Biochemist: The target is azurin: MKKAITLLFLSTLAAPALADECALVIEGNDAMQYNLKEMSVPATCKEVTVTLNHTGKMPVTAMGHNWALATTADYQAVATAGMSAGADNNYLPKDDPRVLAHTKLVGGGESTSVTFKTDGLAGKDLTFFCSFPGHFAMMKGTFKVG

The starting antibody Fv, numbered sequentially along each chain, is: VH: EVQLVESGGGLIQPGGSLRLSCAASGFDLKWYQVSWVRQAPGKGLEWVSVIFHAGDTYYADSVKGRFTISRDNSKNTLYLQMSSLRAEDTAVYYCARPDFGALGYWGQGTMVTVSS VL: DIQMTQSPFTLSASVGDRVTITCRASQSIGNGLNWYQQKPGKAPKLLIYAADELQSGVPSRFSGSESGTDFTLTISSLQPEDFATYYCQQSNPADSTFGQGTKVEIK

In silico complex, binder last:
């Protein structure tokens, strides 16, 4: 008596990964542009992760980008103070409570992320911007929680 | 008020050298990427060179190796050192500063003529 | 190297005409395109940055748009002061490239 062994292959269909509505992607390029003027998350997000991709080729010393968050009332003063703070401080004033979140500086072909809590941010008028000297006038947008 | 004033243009023989200056006022030059752009008589605009905030420099292929951009932050002045000049370098030379990532502020230009 | 091909080279128009000038990039530049106006004997003047953003103080009859690598400057109703030469520029400051220019002349 020969026993036939039937191998049953159980193929599981991988569900497509659901988009994390609390994880956002933004790009910065060699033309001093973000690809977005607005960013938002639902009020249900207790944490937000923002990933900045530098899609250009220029070095961080010439066309560095970051992503920084402040209230709309504060962001220009933060960016101005950041000019003299230097590259070692990501062109942001050190330990300044007006900086609600920030990434590091990156150059072309690089990426960086920040994760921050949304406590107290829902309903506030917030601005995201690049703090590299001279960039914030062009590289900015509105951020909303809720 | 933002102003840029170029100077140092003139008549020079082929192979000669000349230094252009761009005096900036109403802003600190050290915080901006500042450019030279030229225009030959009756021709279009040609980007020449840029110096970035951290000192990185870039040049058009037509001038690379012959021209040097620099600045003196204590004098708030941009320079273009031109050497091995050719007839093709005859142009009005502008300095320009960005506004929103585009060249929003321009000087009046200075004329360089390279002729025997 | 990114090349900017501007057309037409010369355009004849009358006051009140709708004028369209195009610029094509040889590869994708996103919205990194600027438009300038230049009058004889004067420095260029920035009109539009980031493809479609109007510079402060520029009349609303000027507009910009993009479709892929094609960029358009439109003057909705040409005025006497709009007879000039127009240039596009790709906005990478380390390798900037201007289009050849479009001279807008009185018909």
């Amino acid at each position: 008596m020969k026993k036939a062994i039937t191998l049953l292959f159980l193929s599981t269909l991988a569900a497509p990964a659901l988009a994390d509505e609390c994880a956002l992607v933004i790009e910065g390029n060699d033309a001093m542009q973000y690809n977005l003027k607005e960013m938002s998350v639902p009020a249900t997000c207790k944490e937000v992760t923002v990933t900045l991709n530098h899609t250009g080729k220029m070095p961080v010393t010439a066309m560095g980008h970051n992503w920084a968050l402040a209230t709309t009332a504060d962001y220009q003063a933060v960016a101005t103070a950041g000019m003299s703070a230097g590259a070692d401080n990501n062109y942001l004033p050190k330990d300044d409570p007006r900086v609600l979140a920030h990434t590091k500086l990156v150059g072309g072909g690089e990426s960086t992320s920040v994760t921050f809590k949304t406590d107290g941010l829902a309903g506030k008028d917030l601005t995201f911007f690049c703090s590299f000297p001279g960039h914030f006038a062009m590289m900015k947008g509105t951020f909303k929680v809720g | 008020e933002v102003q840029l004033v170029e100077s140092g243009g003139g008549l020079i023989q082929p192979g000669g050298s000349l230094r252009l200056s761009c005096a900036a006022s109403g802003f600190d030059l050290k915080w901006y990427q500042v450019s030279w752009v030229r225009q030959a008589p009756g021709k279009g605009l040609e980007w020449v060179s840029v110096i970035f905030h951290a000192g990185d420099t870039y040049y058009a292929d037509s001038v690379k190796g012959r021209f040097t951009i620099s600045r003196d932050n204590s004098k708030n002045t941009l320079y273009l050192q031109m050497s091995s000049l050719r007839a093709e370098d005859t142009a009005v030379y502008y300095c320009a500063r960005p506004d929103f990532g585009a060249l929003g502020y321009w000087g009046q230009g200075t004329m360089v003529t390279v002729s025997s | 190297d990114i090349q900017m091909t501007q057309s037409p080279f010369t355009l004849s128009a009358s006051v009140g005409d709708r004028v369209t000038i195009t610029c094509r990039a040889s590869q994708s530049i996103g919205n990194g395109l600027n438009w300038y106006q230049q009058k004889p004997g004067k420095a260029p003047k920035l009109l539009i940055y980031a493809a479609d953003e109007l510079q402060s103080g520029v009349p609303s009859r000027f507009s910009g748009s993009e479709s892929g690598t094609d960029f358009t400057l439109t003057i909705s109703s040409l005025q006497p002061e709009d007879f000039a030469t127009y240039y596009c520029q790709q906005s990478n400051p380390a390798d900037s490239t201007f289009g050849q220019g479009t001279k807008v002349e009185i018909k």

Structural biologist: All structures and outcomes here are a model's predictions, plausible but unverified by measurement.

Biochemist: Heavy-chain Q33 grazes target M32, while heavy-chain H53 hydrogen-bonds to target Y91 and rests against it and P133. In what direction, if any, would Q33→M/H53→Y move binding?

Structural biologist: Sharply downward, the model predicts. No reliable complex emerges, but tyrosine may be too long to preserve histidine's hydrogen bond.

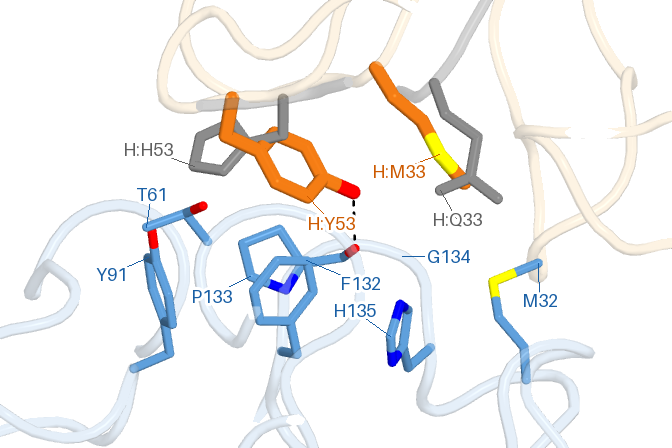
Heavy-chain Q33→M/H53→Y near target M32, Y91 and P133, with old side chains gray, new ones orange and target residues blue. Here and below, any dashes link polar atoms that lie close in one sampled model; the discussion ignores those that don't recur across predictions.

Biochemist: Heavy-chain F100 lies against target A137; light-chain G30 has no lasting contact. Does the F100→N/G30→I mutant retain less affinity than the parent?

Structural biologist: No, it is predicted to hold more, and becomes the parent. Heavy-chain N100 only brushes target A137 and M138, while light-chain I30 meets target N35 and K37. Light-chain E53 switches its salt bridge from target K37 to K140. Isoleucine's added packing may help, though either substitution could be responsible.

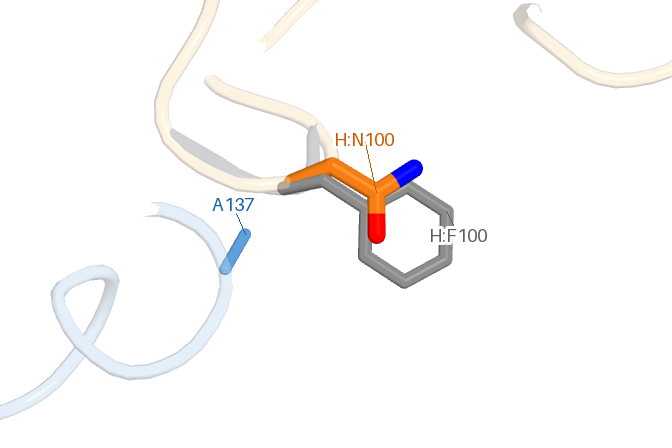
Heavy-chain F100→N beside target A137.

Biochemist: Heavy-chain Y58 contacts target M58, and light-chain framework residue Y49 contacts target A137. Should Y58→H/Y49→F be considered a gain-of-binding mutant?

Structural biologist: No, its computed binding falls steeply. Its placement is uncertain; the smaller ring or either missing hydroxyl might matter.

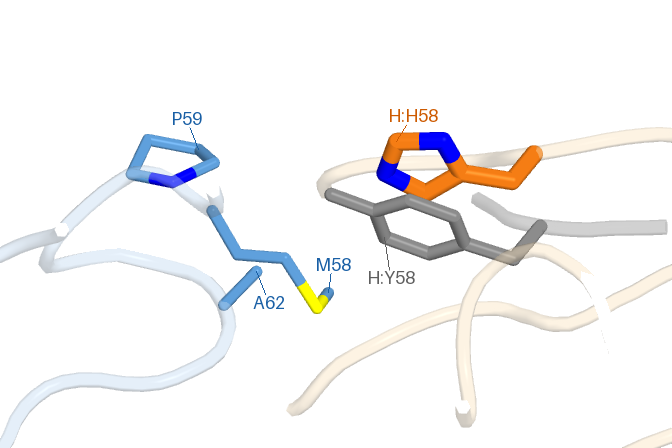
Heavy-chain Y58→H near target M58, P59 and A62.

Biochemist: Heavy-chain W31 covers M83 and S84 on a target helix; light-chain N31 skims target K37 and M138. How does W31→L/N31→V affect the thermodynamic favourability of binding?

Structural biologist: It goes far down in the prediction, with no dependable docking. Leucine probably cannot replace tryptophan's broad face, although valine may also hurt.

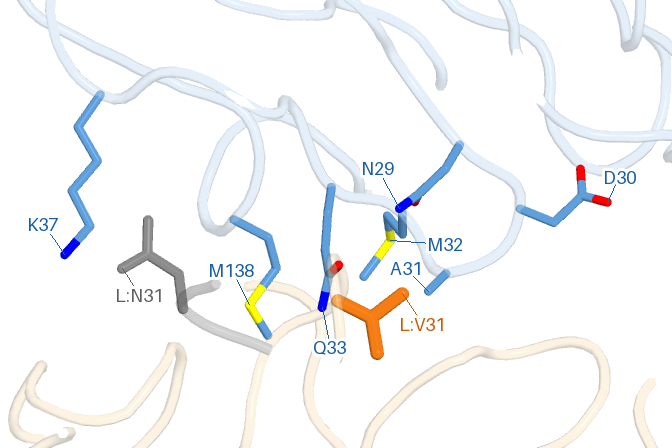
Light-chain N31→V near target Q33, K37 and M138.

Biochemist: In light-chain CDR3, N92 touches target A31, and P93 touches target M32 and M63. Assume N92→H/P93→F is introduced. Is binding predicted to drop?

Structural biologist: Yes, greatly. The model cannot settle on a complex. Replacing rigid proline and adding two aromatic rings may distort or crowd this loop.

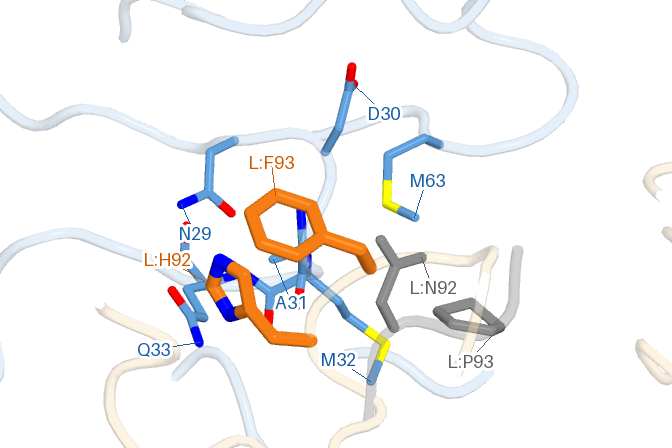
Light-chain N92→H/P93→F near target A31, M32 and M63.

Biochemist: In light-chain CDR1, I29 meets target Q33, and I30 meets target N35 and K37. Is I29→T/I30→L a weaker or stronger partner?

Structural biologist: Stronger, it appears from the model, so it becomes the parent. Light-chain T29 brushes target N29, A31 and Q33, while light-chain L30 takes over packing against target Q33. Light-chain S91 gains a hydrogen bond to target A31's backbone, and light-chain N92 reaches target D30. This closer fit to the target loop may outweigh the lost salt bridges to target K37 and K140.

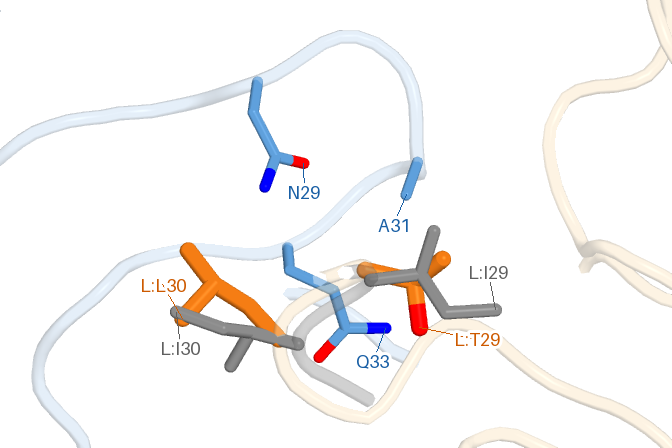
Light-chain I29→T/I30→L near target N29, A31 and Q33.

Biochemist: Heavy-chain N100 now rests on target A137; light-chain G32 grazes target A31 and Q33. Which way, if any, would N100→K/G32→N move binding?

Structural biologist: Far downward, by prediction. Both new side chains pack against those same residues, but light-chain S91 loses its hydrogen bond, and light-chain Y49 and N92 lose contacts. Filling the space beside glycine may displace its neighbours.

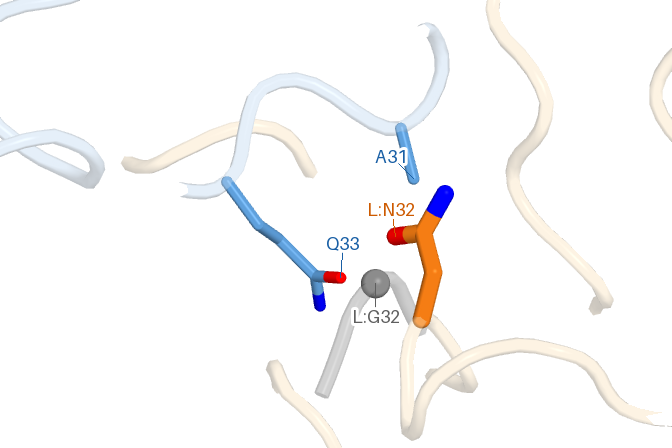
Light-chain G32→N beside target A31 and Q33.

Biochemist: Light-chain L30 leans on target Q33, which light-chain G32 skims along with target A31. Does L30→I/G32→L retain less affinity than the parent?

Structural biologist: Yes, much less is expected. The light-chain I30 backbone hydrogen-bonds to target Q33, and light-chain L32 meets target A31 and M138, yet the same neighbouring contacts vanish. An earlier parent accommodates that isoleucine, so bulk at light-chain 32 is the likelier cause.

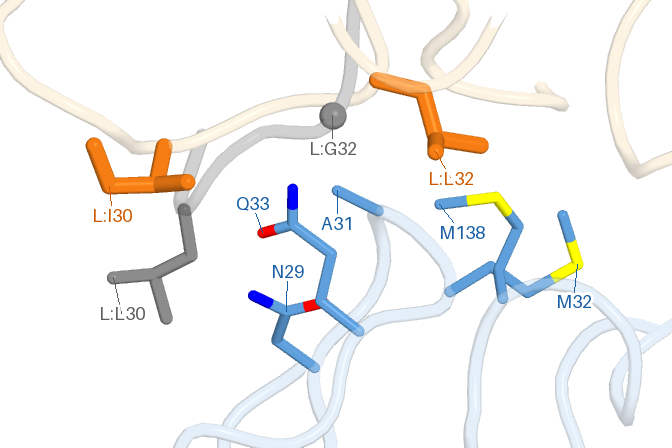
Light-chain L30→I/G32→L near target A31, Q33 and M138.

Biochemist: Heavy-chain F52 sits against target M58 and A62; light-chain N31 brushes target Q33 and K37. Does F52→I/N31→L count as a gain-of-binding mutant?

Structural biologist: No, it loses heavily in the model and has no trustworthy orientation. Branched isoleucine may fit against methionine less well than a flat ring, though leucine could share the blame.

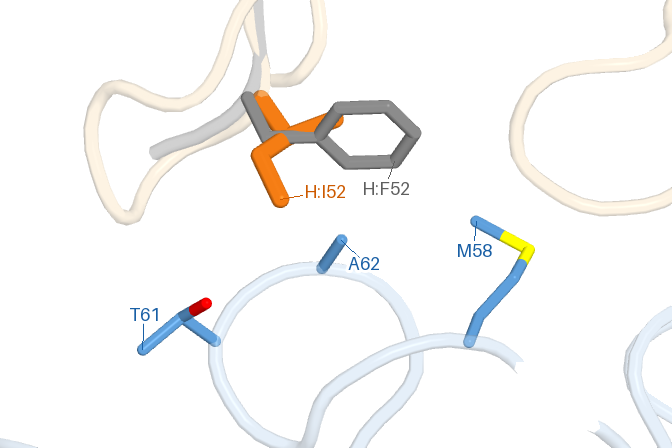
Heavy-chain F52→I near target M58, T61 and A62.

Biochemist: Take that same heavy-chain F52 with light-chain S91, which hydrogen-bonds to target A31's backbone and touches target M138. How does F52→L/S91→G affect the favourability of binding?

Structural biologist: Computed favourability goes down sharply. The geometry is unresolved, but removing both an aromatic face and a hydrogen-bonding hydroxyl plausibly loosens both chains' hold.

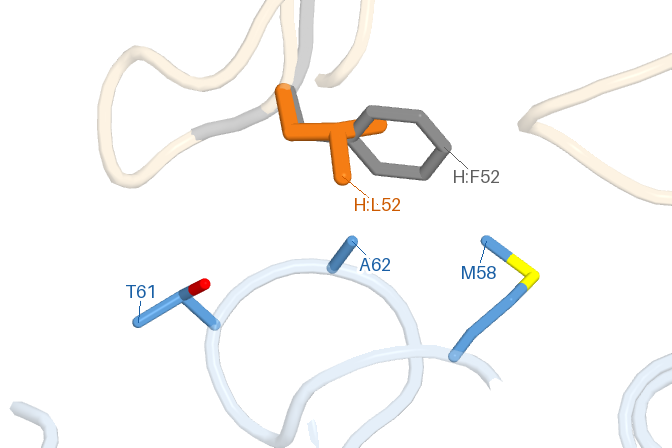
Heavy-chain F52→L near target M58, T61 and A62.

Biochemist: Heavy-chain N100 contacts target A137, and light-chain L30 contacts target Q33. With N100→K/L30→G, is binding predicted to drop?

Structural biologist: Yes, by a lot. Lysine moves to target M138, glycine makes no steady contact, and light-chain Y49 leaves target A137. A new hydrogen bond from light-chain N31 to target Q33 apparently cannot offset the lost packing, or perhaps the charge beside a nonpolar patch.

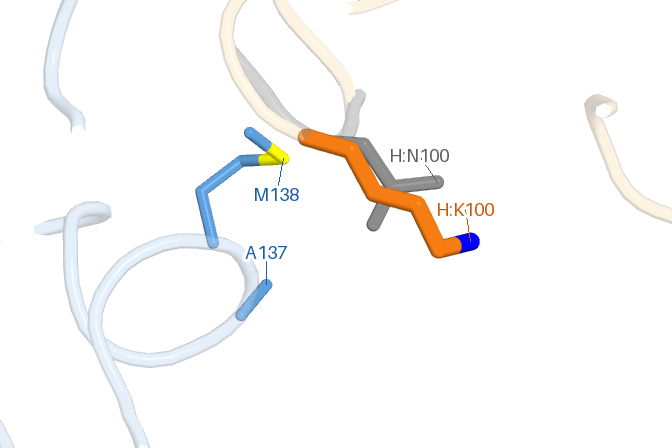
Heavy-chain N100→K beside target A137 and M138.

Biochemist: Heavy-chain Q33 scarcely reaches target M32, and light-chain N31 grazes target Q33 and K37. Is Q33→Y/N31→G a weaker or stronger partner?

Structural biologist: Stronger, the prediction suggests, and it becomes the parent. Tyrosine still only brushes target M32, and glycine target Q33, so their own contacts explain little. Elsewhere, heavy-chain H53 gains target F132, the light-chain T29 backbone hydrogen-bonds to target N29, and light-chain P93 leaves target M63. Glycine may let its loop settle differently.

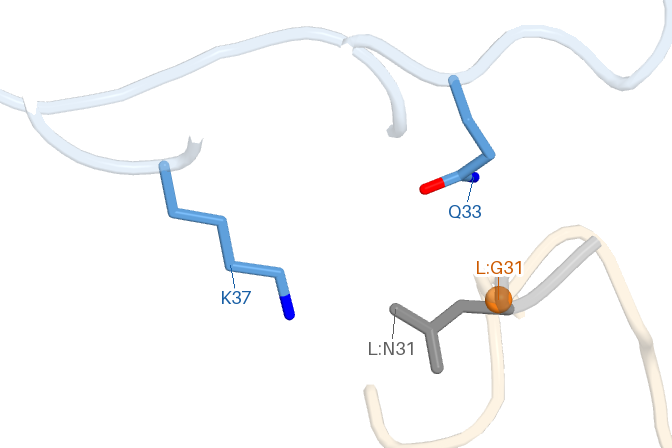
Light-chain N31→G near target Q33 and K37.

Biochemist: Heavy-chain D56 hydrogen-bonds to target T61 and lies against it and A62; light-chain L30 now touches target N35. In what direction, if any, would D56→N/L30→E move binding?

Structural biologist: Steeply downward, as modelled. Asparagine keeps the hydrogen bond and glutamate meets target N29, but light-chain T29 loses its bond there. Heavy-chain H53 leaves target P133, and heavy-chain Y58 leaves target M58. Either change in charge might unsettle the fit.

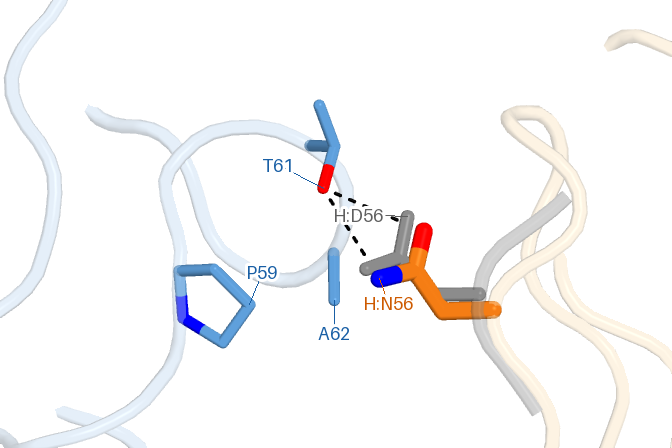
Heavy-chain D56→N near target P59, T61 and A62.

Biochemist: Heavy-chain Y58 rests on target M58; light-chain G32 skims target A31 and Q33. Does Y58→R/G32→R retain less affinity than the parent?

Structural biologist: Yes, far less is predicted, with no convincing bound arrangement. Long, charged arginines probably suit neither the methionine surface nor the tight space beside glycine.

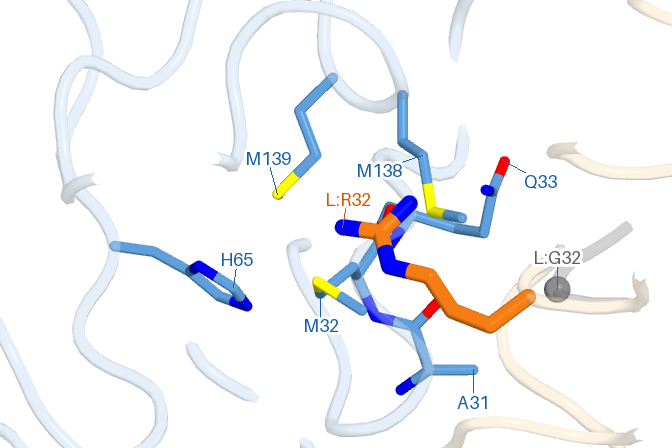
Light-chain G32→R near target A31, Q33 and M138.

Biochemist: Heavy-chain H53 hydrogen-bonds to target Y91 and contacts target F132 and P133; heavy-chain Y58 covers target M58. Should H53→Y/Y58→N be considered a gain-of-binding mutant?

Structural biologist: No, a large loss is expected, and the model cannot place it reliably. Every replacement tried at either position accompanies a loss, suggesting that both original rings matter, though neither is changed alone.

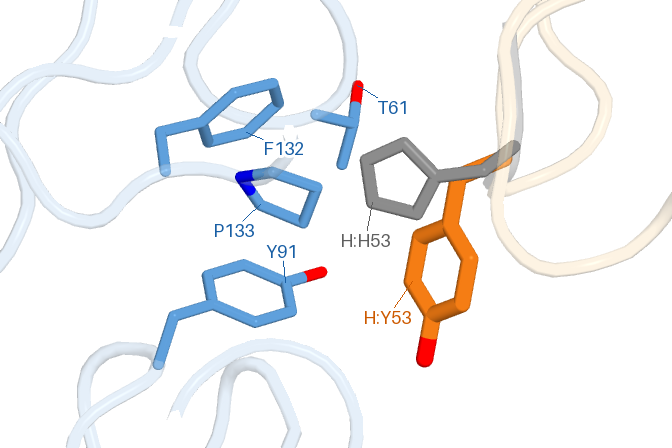
Heavy-chain H53→Y near target Y91, F132 and P133.

Biochemist: Light-chain G32 lightly touches target A31 and Q33, and light-chain N34 grazes target M138. How does G32→Y/N34→G affect the favourability of binding?

Structural biologist: It goes far down in the model. Tyrosine meets target Q33, glycine has no lasting contact, and the antibody shifts. Heavy-chain W31 gains target P133, but heavy-chain N100 and light-chain T29 and L30 lose contacts. Again, bulk at light-chain 32 may force a poorer fit.

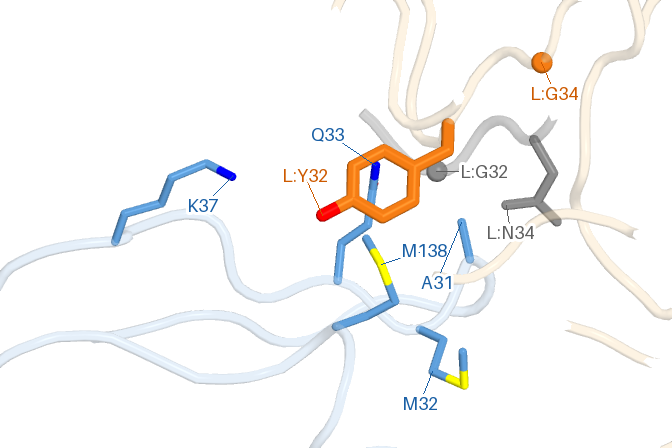
Light-chain G32→Y/N34→G near target A31, Q33 and M138.

Biochemist: Which design is best overall?

Structural biologist: The one carrying heavy-chain Q33→Y/F100→N and light-chain I29→T/G30→L/N31→G. Its interface is confidently modelled, and its predicted binding far exceeds that of the starting Fv: VH: EVQLVESGGGLIQPGGSLRLSCAASGFDLKWYYVSWVRQAPGKGLEWVSVIFHAGDTYYADSVKGRFTISRDNSKNTLYLQMSSLRAEDTAVYYCARPDNGALGYWGQGTMVTVSS VL: DIQMTQSPFTLSASVGDRVTITCRASQSTLGGLNWYQQKPGKAPKLLIYAADELQSGVPSRFSGSESGTDFTLTISSLQPEDFATYYCQQSNPADSTFGQGTKVEIK

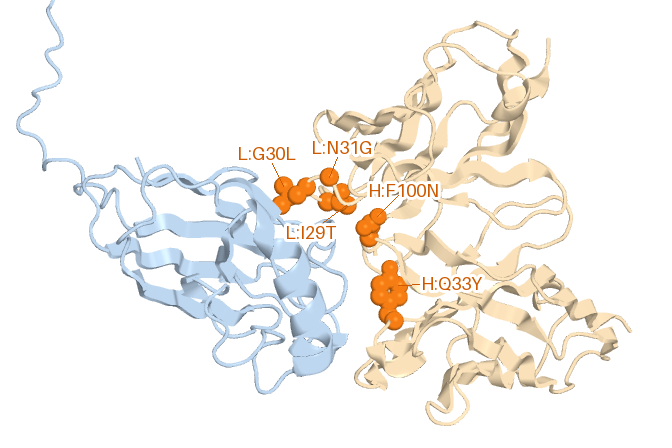
The final complex, with azurin pale blue, the antibody pale orange and side chains that differ from the start as orange spheres.

Biochemist: What does azurin want from a binder?

Structural biologist: On the heavy chain, the predictions favour aromatic faces against methionines: W31 on target M83, and F52 and Y58 on target M58. They also favour heavy-chain H53 and D56 hydrogen-bonding to target Y91 and T61 respectively, and neutral asparagine at heavy-chain 100 beside target A137.

On the light chain, they favour Y49 against target A137 and M138, the S91 hydroxyl at target A31's backbone, and rigid P93 against target M32. Light-chain CDR1 does best with small, polar T29, aliphatic L30, and glycines at 31 and 32.

Because substitutions come in pairs, individual roles remain inferences. Still, the predictions argue against trimming the heavy-chain aromatics that cover methionines, enlarging heavy-chain H53, putting charge at heavy-chain 100 or light-chain 30, and, most consistently, adding bulk at light-chain 32.